The target is the regulatory protein RecX from Actinomycetes.

Target sequence: MIDPTDPDSDPRAVVVAGRTIAMDRLAARDRSRGELLDALARRKFPEDVATVVVDQLEYEGLVDDERFARLWVEQRGRSKGLARSVLRMELQRKKVASEIIDVVLEDVDPDGERQAAHRLVQRKLRSVQGLDQSVQVRRLTAMLARKGYAPQVAFDVVRAELDAEAEPLESM

Starting minibinder sequence: METERKQLFDRALRLAEELYEMRTQRPDVSEEKIERLKRLLREATEAIRNKDLERARRLFEEVERELAQ

Predicted starting complex, target first:
């Protein structure tokens, strides 16, 4: 393995090694530009070498932060039911630029986001079956809060789902 | 043009290699000069990404002049 801090290392070999590391990470999954720069920094590649390597990959279309962000939102929004506030935080952790995050999240359908909250609650209804109404509300709204839904949205969704569940269940 | 941008990215690659060589083979070069050259190279690649190719060329010329000293 090339040591990018070794003064005897061939400069071209250092650049090739940096590209190889970045390509290996991309083979495992799509990555943001910031993730790749962090990976090279952790391996002590000089910042200028890492930047040129990752810029070249971006020019080649192998790195594309808007593509990364859109796929992230789709996968995480659908599979985990995450609200836009949590999706923003996750993309910030991936070092995606705020202007890209803004553009991508602007395309999120608010109705689709709300439907995801309903589906999350529906999946959890069995786990709170038979509990006091106050406990049901508290647990389900806490779950939605962890997914990034604002308190009023969480309460409204939980109330609607518990009311729909209530076919004279008296727990309401 | 696609070919022109590719040539500029290849130029950036060569300059990154030369800067690496300077840092490792020339311990007499000041940290300040090394950091300035790194900044200029970053600005040049940013200019390519923003399609400001004239600025990228000017910045590359400055880096090349400093490396030749």
């Amino acid at each position: 393995m090339i040591d990018p801090t070794d003064p005897d290392s061939d400069p071209r070999a250092v650049v090739v090694a940096g590209r190889t590391i970045a390509m290996d990470r991309l083979a495992a999954r799509d990555r943001s530009r910031g993730e790749l720069l962090d990976a090279l920094a952790r391996r002590k590649f000089p910042e200028d070498v890492a930047t040129v390597v990752v810029d070249q990959l971006e020019y080649e279309g192998l790195v594309d932060d808007e593509r990364f962000a859109r796929l992230w939102v789709e996968q995480r929004g659908r599979s985990k039911g995450l609200a836009r506030s949590v999706l923003r935080m996750e993309l910030q952790r991936k070092k995606v630029a705020s202007e890209i995050i803004d553009v991508v999240l602007e395309d999120v359908d608010p109705d689709g986001e709300r439907q995801a909250a309903h589906r999350l609650v529906q999946r959890k209804l069995r786990s709170v079956q038979g509990l006091d109404q106050s406990v049901q509300v508290r647990r389900l709204t806490a779950m939605l809060a962890r997914k990034g839904y604002a308190p009023q949205v969480a309460f409204d969704v939980v109330r609607a789902e518990l009311d729909a569940e209530a076919e004279p269940l008296e727990s309401m | 043009m696609e070919t022109e941008r590719k040539q500029l990215f290849d130029r950036a690659l060569r300059l990154a290699e030369e800067l690496y060589e300077m840092r490792t083979q020339r311990p007499d070069v000041s940290e300040e000069k090394i950091e300035r050259l790194k900044r200029l190279l970053r600005e040049a690649t940013e200019a390519i990404r923003n399609k400001d190719l004239e600025r990228a060329r000017r910045l590359f010329e400055e880096v090349e002049r400093e490396l030749a000293q």

All structures and binding outcomes here were computed, not measured.

The first step was R5M, in the binder's first helix, where arginine rested against the target's Y59. The R5M variant was predicted to bind better and became the reference, the design on which further mutations were built. Methionine kept the Y59 contact, and the binder's D10 gained a hydrogen bond to the target's Q56. A flexible, uncharged side chain may have suited the aromatic ring better.

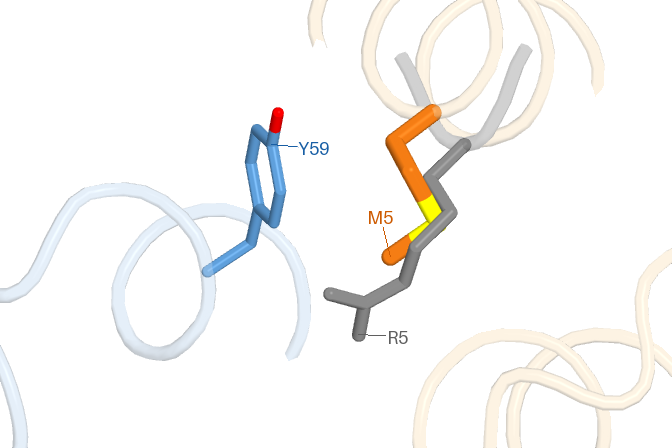
R5M beside the target's Y59, with the old side chain in gray, the new one in orange and the target residue in blue. Dashes in these pictures mark polar contacts in a single prediction; the text counts only contacts that most of the models share.

Next came R23H, farther along that helix, where arginine touched the target's P46 and formed a salt bridge with its D48. The mutation hurt predicted binding badly and was dropped. Histidine made no lasting contact, so the likely problem was losing those interactions with nothing gained in exchange.

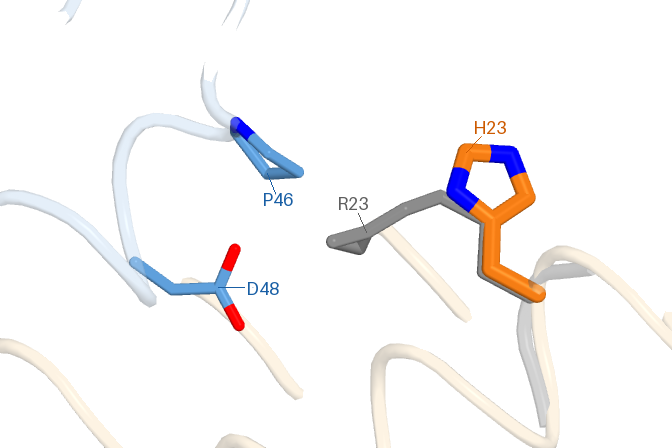
R23H with the target's P46 and D48.

Step three combined M5R/K51E/F60L. M5 lay against the target's Y59, while K51, in a loop, and F60, in the third helix, had no consistent target partners. Relative to the reference, the combination was predicted to be highly detrimental, and no reliable binding arrangement emerged. Replacing F60 might have disturbed the binder's own fold, but the mutations' effects could not be separated.

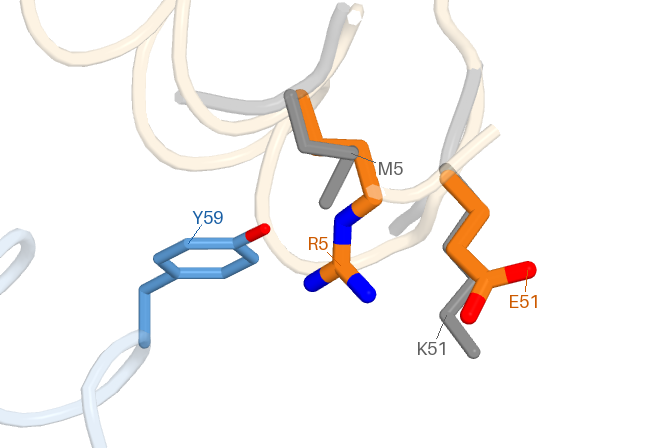
M5R and K51E, shown with the target's Y59.

R49K changed a second-helix arginine that formed salt bridges with the target's D55 and E58, close to its like-charged R33. In the prediction, this made the design bind about the same, so the reference stayed. Lysine preserved the salt bridges, suggesting that either positive side chain could serve this acidic patch.

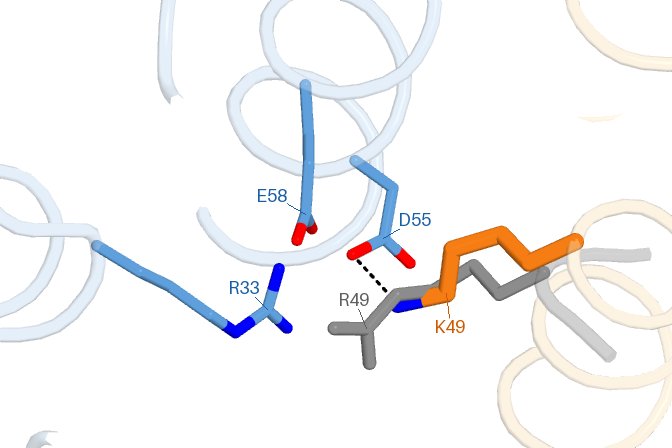
R49K among the target's R33, D55 and E58.

K6L replaced a first-helix lysine that only grazed the target's Y59. The model suggested that it greatly hindered recognition, and it was not kept. Leucine sat more fully against Y59, while the binder's D10 lost its hydrogen bond to the target's Q56. These modest changes did not explain so large a decline.

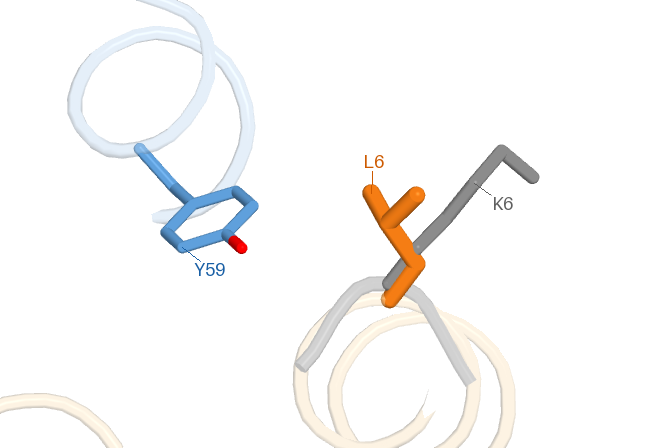
K6L next to the target's Y59.

Step six, L13P, fell in the middle of the first helix, where leucine contacted the target's V52 and Q56. The variant was predicted to bind about equally well, and the reference kept its leucine. Proline touched the same residues. The binder's F9 gained a backbone hydrogen bond to Q56 and its T45 settled against the target's D55, while its E2 and D10 lost hydrogen bonds. Gains and losses may have balanced, although proline's tendency to break helices is a reason for caution.

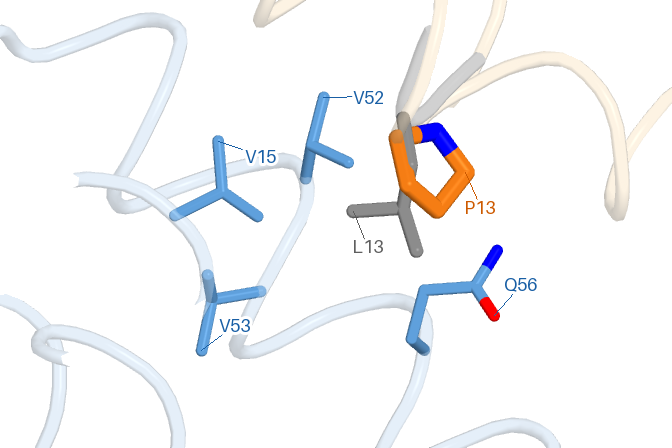
L13P with the target's V15, V52, V53 and Q56.

Then came A16F/Y20R/T45H. In the first helix, A16 touched the target's V52, and Y20 nestled among its P4, P11, V14 and P46 while hydrogen bonding to the backbone of P4 and D6. In the second, T45 hydrogen bonded to the target's D55. The set severely hurt predicted binding, leaving no dependable placement, and was discarded. Losing the tyrosine's fit or crowding the other sites could have been responsible.

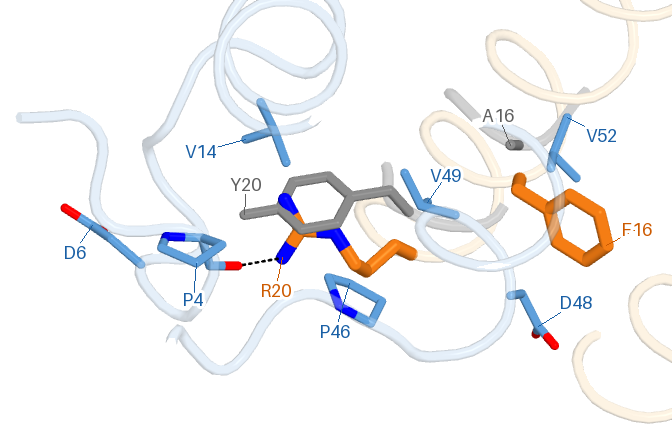
Y20R and A16F with the target's P4, D6, V14, P46, D48, V49 and V52.

M5H/A12I/E21L altered first-helix residues that contacted the target's Y59, V52 and P11, respectively. Compared with the reference, it was expected to be strongly detrimental and was set aside. The binder could not be positioned with confidence. Branched isoleucine may have been too bulky for alanine's place, though no variant tested it alone.

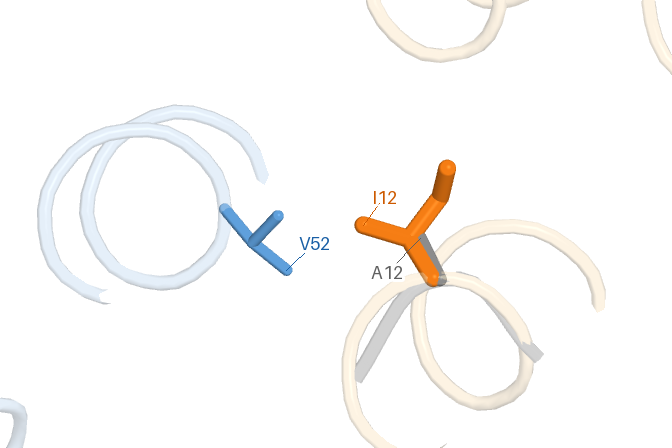
A12I near the target's V52, with the variant laid onto the earlier design's pose.

Step nine made K38Y/T45Y/R49D in the second helix. K38 leaned on the target's D48, T45 hydrogen bonded to its D55, and R49 paired with its D55 and E58. Together, the mutations made computed binding far worse, with no convincing complex, and the reference held. Aspartate facing an acidic patch was a plausible liability, but so was the bulk of the tyrosines.

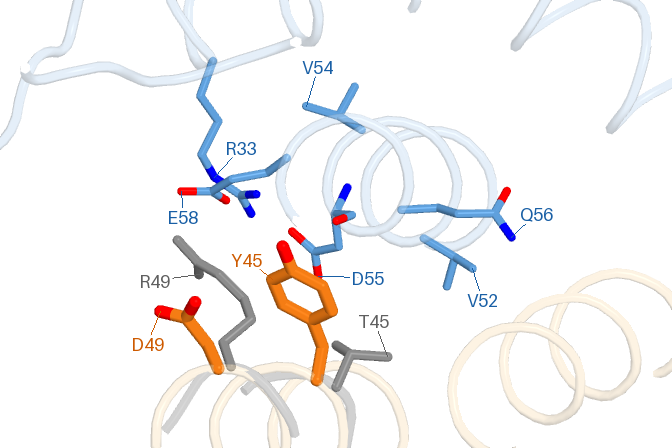
T45Y and R49D with the target's R33, V52, V54, D55, Q56 and E58, the variant overlaid on the earlier design's pose.

In A12K/L19A/K38Y, the original A12 touched the target's V52, while L19, also in the first helix, brushed the target's D48 and K38 rested on it. The model suggested that the combination hindered recognition, so it was not adopted. The binder sat differently: K12 met the target's L62 near its like-charged R67, Y38 lay against the target's Y59 and E60, and A19 had no stable partner. Putting a charge against hydrophobic V52 may have helped displace it.

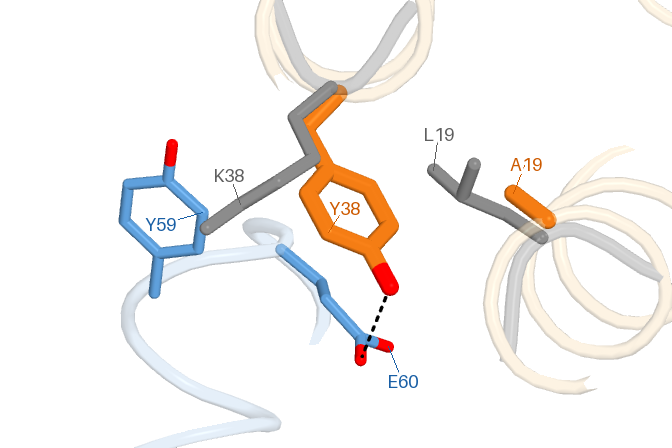
K38Y and L19A with the target's Y59 and E60, the old binder laid onto the new pose.

E2M/R23L/Q25E involved both ends of the first helix. E2's backbone hydrogen bonded to the target's Y59, R23 engaged the target's P46 and D48, and Q25 hydrogen bonded to the backbone of its P7. This variant was predicted to bind far worse and was dropped. No trustworthy arrangement was available to show why, though glutamate ordinarily cannot donate a side-chain hydrogen bond as glutamine does, which may have contributed.

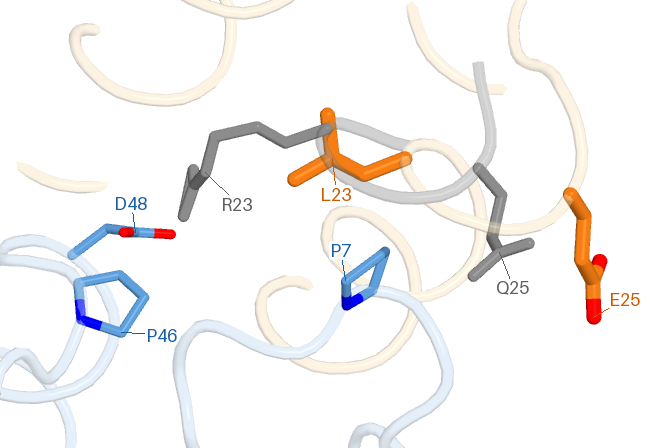
R23L and Q25E with the target's P7, P46 and D48.

Step twelve was T45A, at the second-helix threonine that hydrogen bonded to the target's D55. It helped predicted binding and joined R5M in the reference. Alanine only skimmed D55. The binder's Q25 gained a hydrogen bond to the backbone of the target's S9, while its D10 and K38 lost their contacts with the target's Q56 and D48. A smaller side chain perhaps let the helices settle more comfortably, outweighing the lost bond to D55.

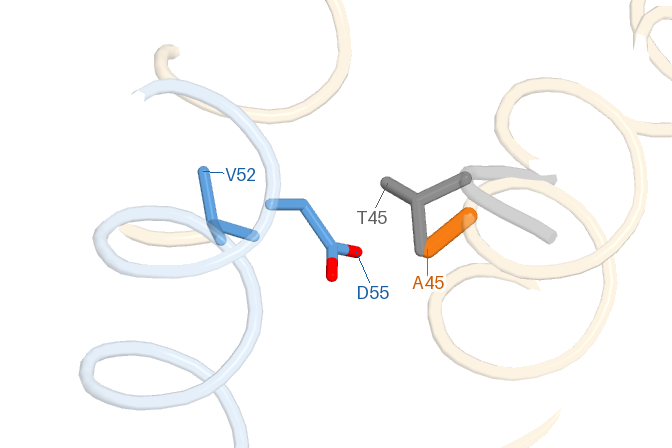
T45A beside the target's V52 and D55.

A16H/Y20Q/R23L ran along one face of the first helix. A16 sat against the target's V49 and V52, Y20 held its place around the target's P4, D6 and P11, and R23 paired with its D48. Relative to the reference, the set was predicted to be very detrimental and was rejected. The complex became uncertain, possibly because polar replacements at 16 and 20 matched the valine- and proline-rich surface poorly.

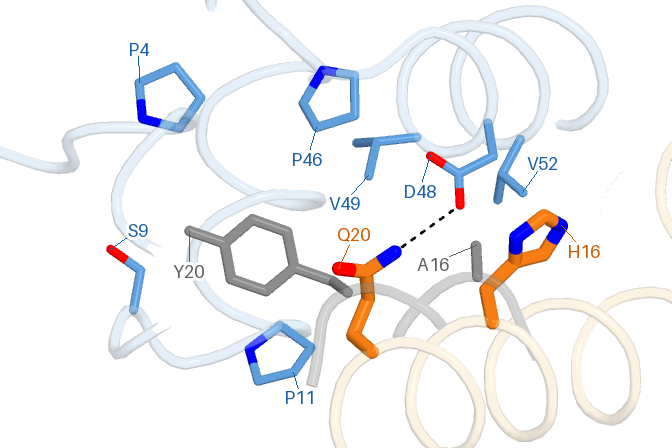
Y20Q and A16H with the target's P4, S9, P11, P46, D48, V49 and V52.

Step fourteen was M1P/R23E/R42I. Neither M1, at the binder's tip, nor R42, in its second helix, made regular target contact, whereas R23 touched the target's P46 and bridged to its D48. The mutations made the design bind better in the prediction, and it became the reference. P1 and E23 stayed off the target, but I42 lay against the target's E47 and D48. The binder's K38 regained D48, while its A16 lost the target's V52 and its Q25 lost the bond to S9. New packing along the second helix may have repaid the missing salt bridge, although no mutation could be credited individually.

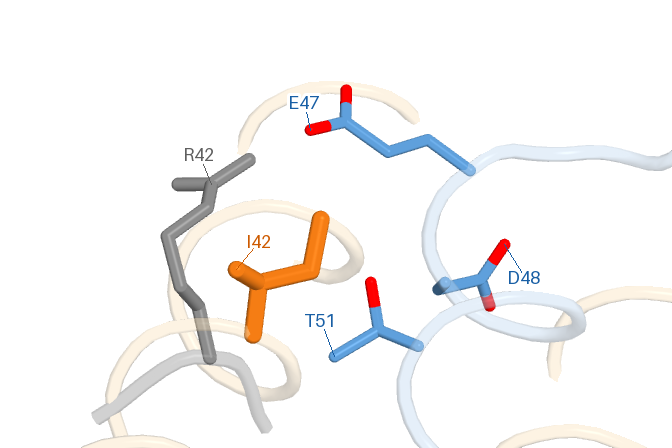
R42I with the target's E47, D48 and T51.

L19F enlarged a first-helix residue that lightly touched the target's D48. The model suggested little effect on recognition, and the reference was unchanged. Phenylalanine also only brushed D48, while the binder's K6 met the target's Y59 and its R14 approached the target's like-charged R12. Position 19 was probably too peripheral for the ring to add much.

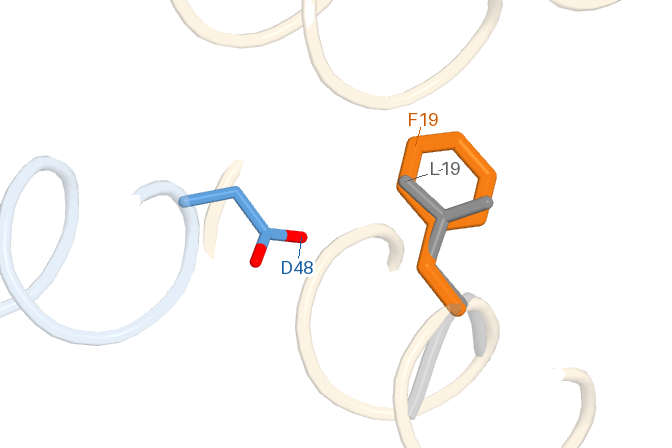
L19F near the target's D48.

The best design overall carried M1P/R5M/R23E/R42I/T45A. It had a confidently modelled interface and was predicted to bind far better than the start.

Final sequence: PETEMKQLFDRALRLAEELYEMETQRPDVSEEKIERLKRLLIEAAEAIRNKDLERARRLFEEVERELAQ

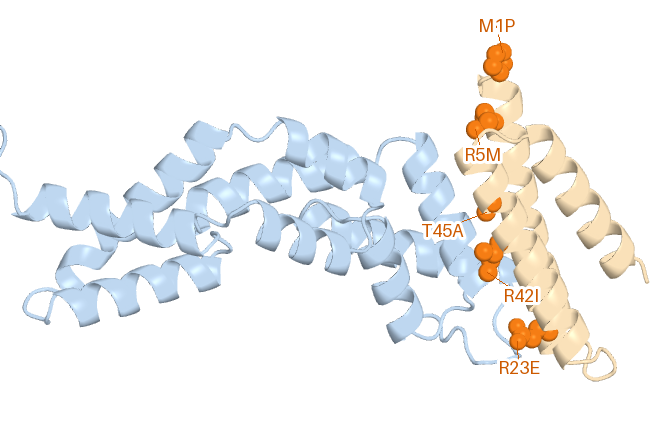
The final complex, with the target in pale blue, the binder in pale orange and side chains that differ from the start as orange spheres.

The predictions favored a first helix with a largely nonpolar contact face: M5 and F9 against the target's Y59, small A12 and A16 by its V52 and V49, and L13 on V52. They also favored keeping Y20, whose ring fitted among the target's prolines while its hydroxyl reached the backbone, and Q25 as a hydrogen bond donor to the target's P7. Support for positions 12, 16, 20 and 25 came only from contacts and combined mutations, and F9 was never varied.

On the second helix, the predictions favored a small residue at 45 and were consistent with a positive one at 49, facing the target's D55 and E58, and isoleucine at 42, against its E47 and D48. They argued against leucine at binder position 6, against combinations that put larger side chains at 12, 16 or 45, and against giving up R23's salt bridge without gaining contact elsewhere.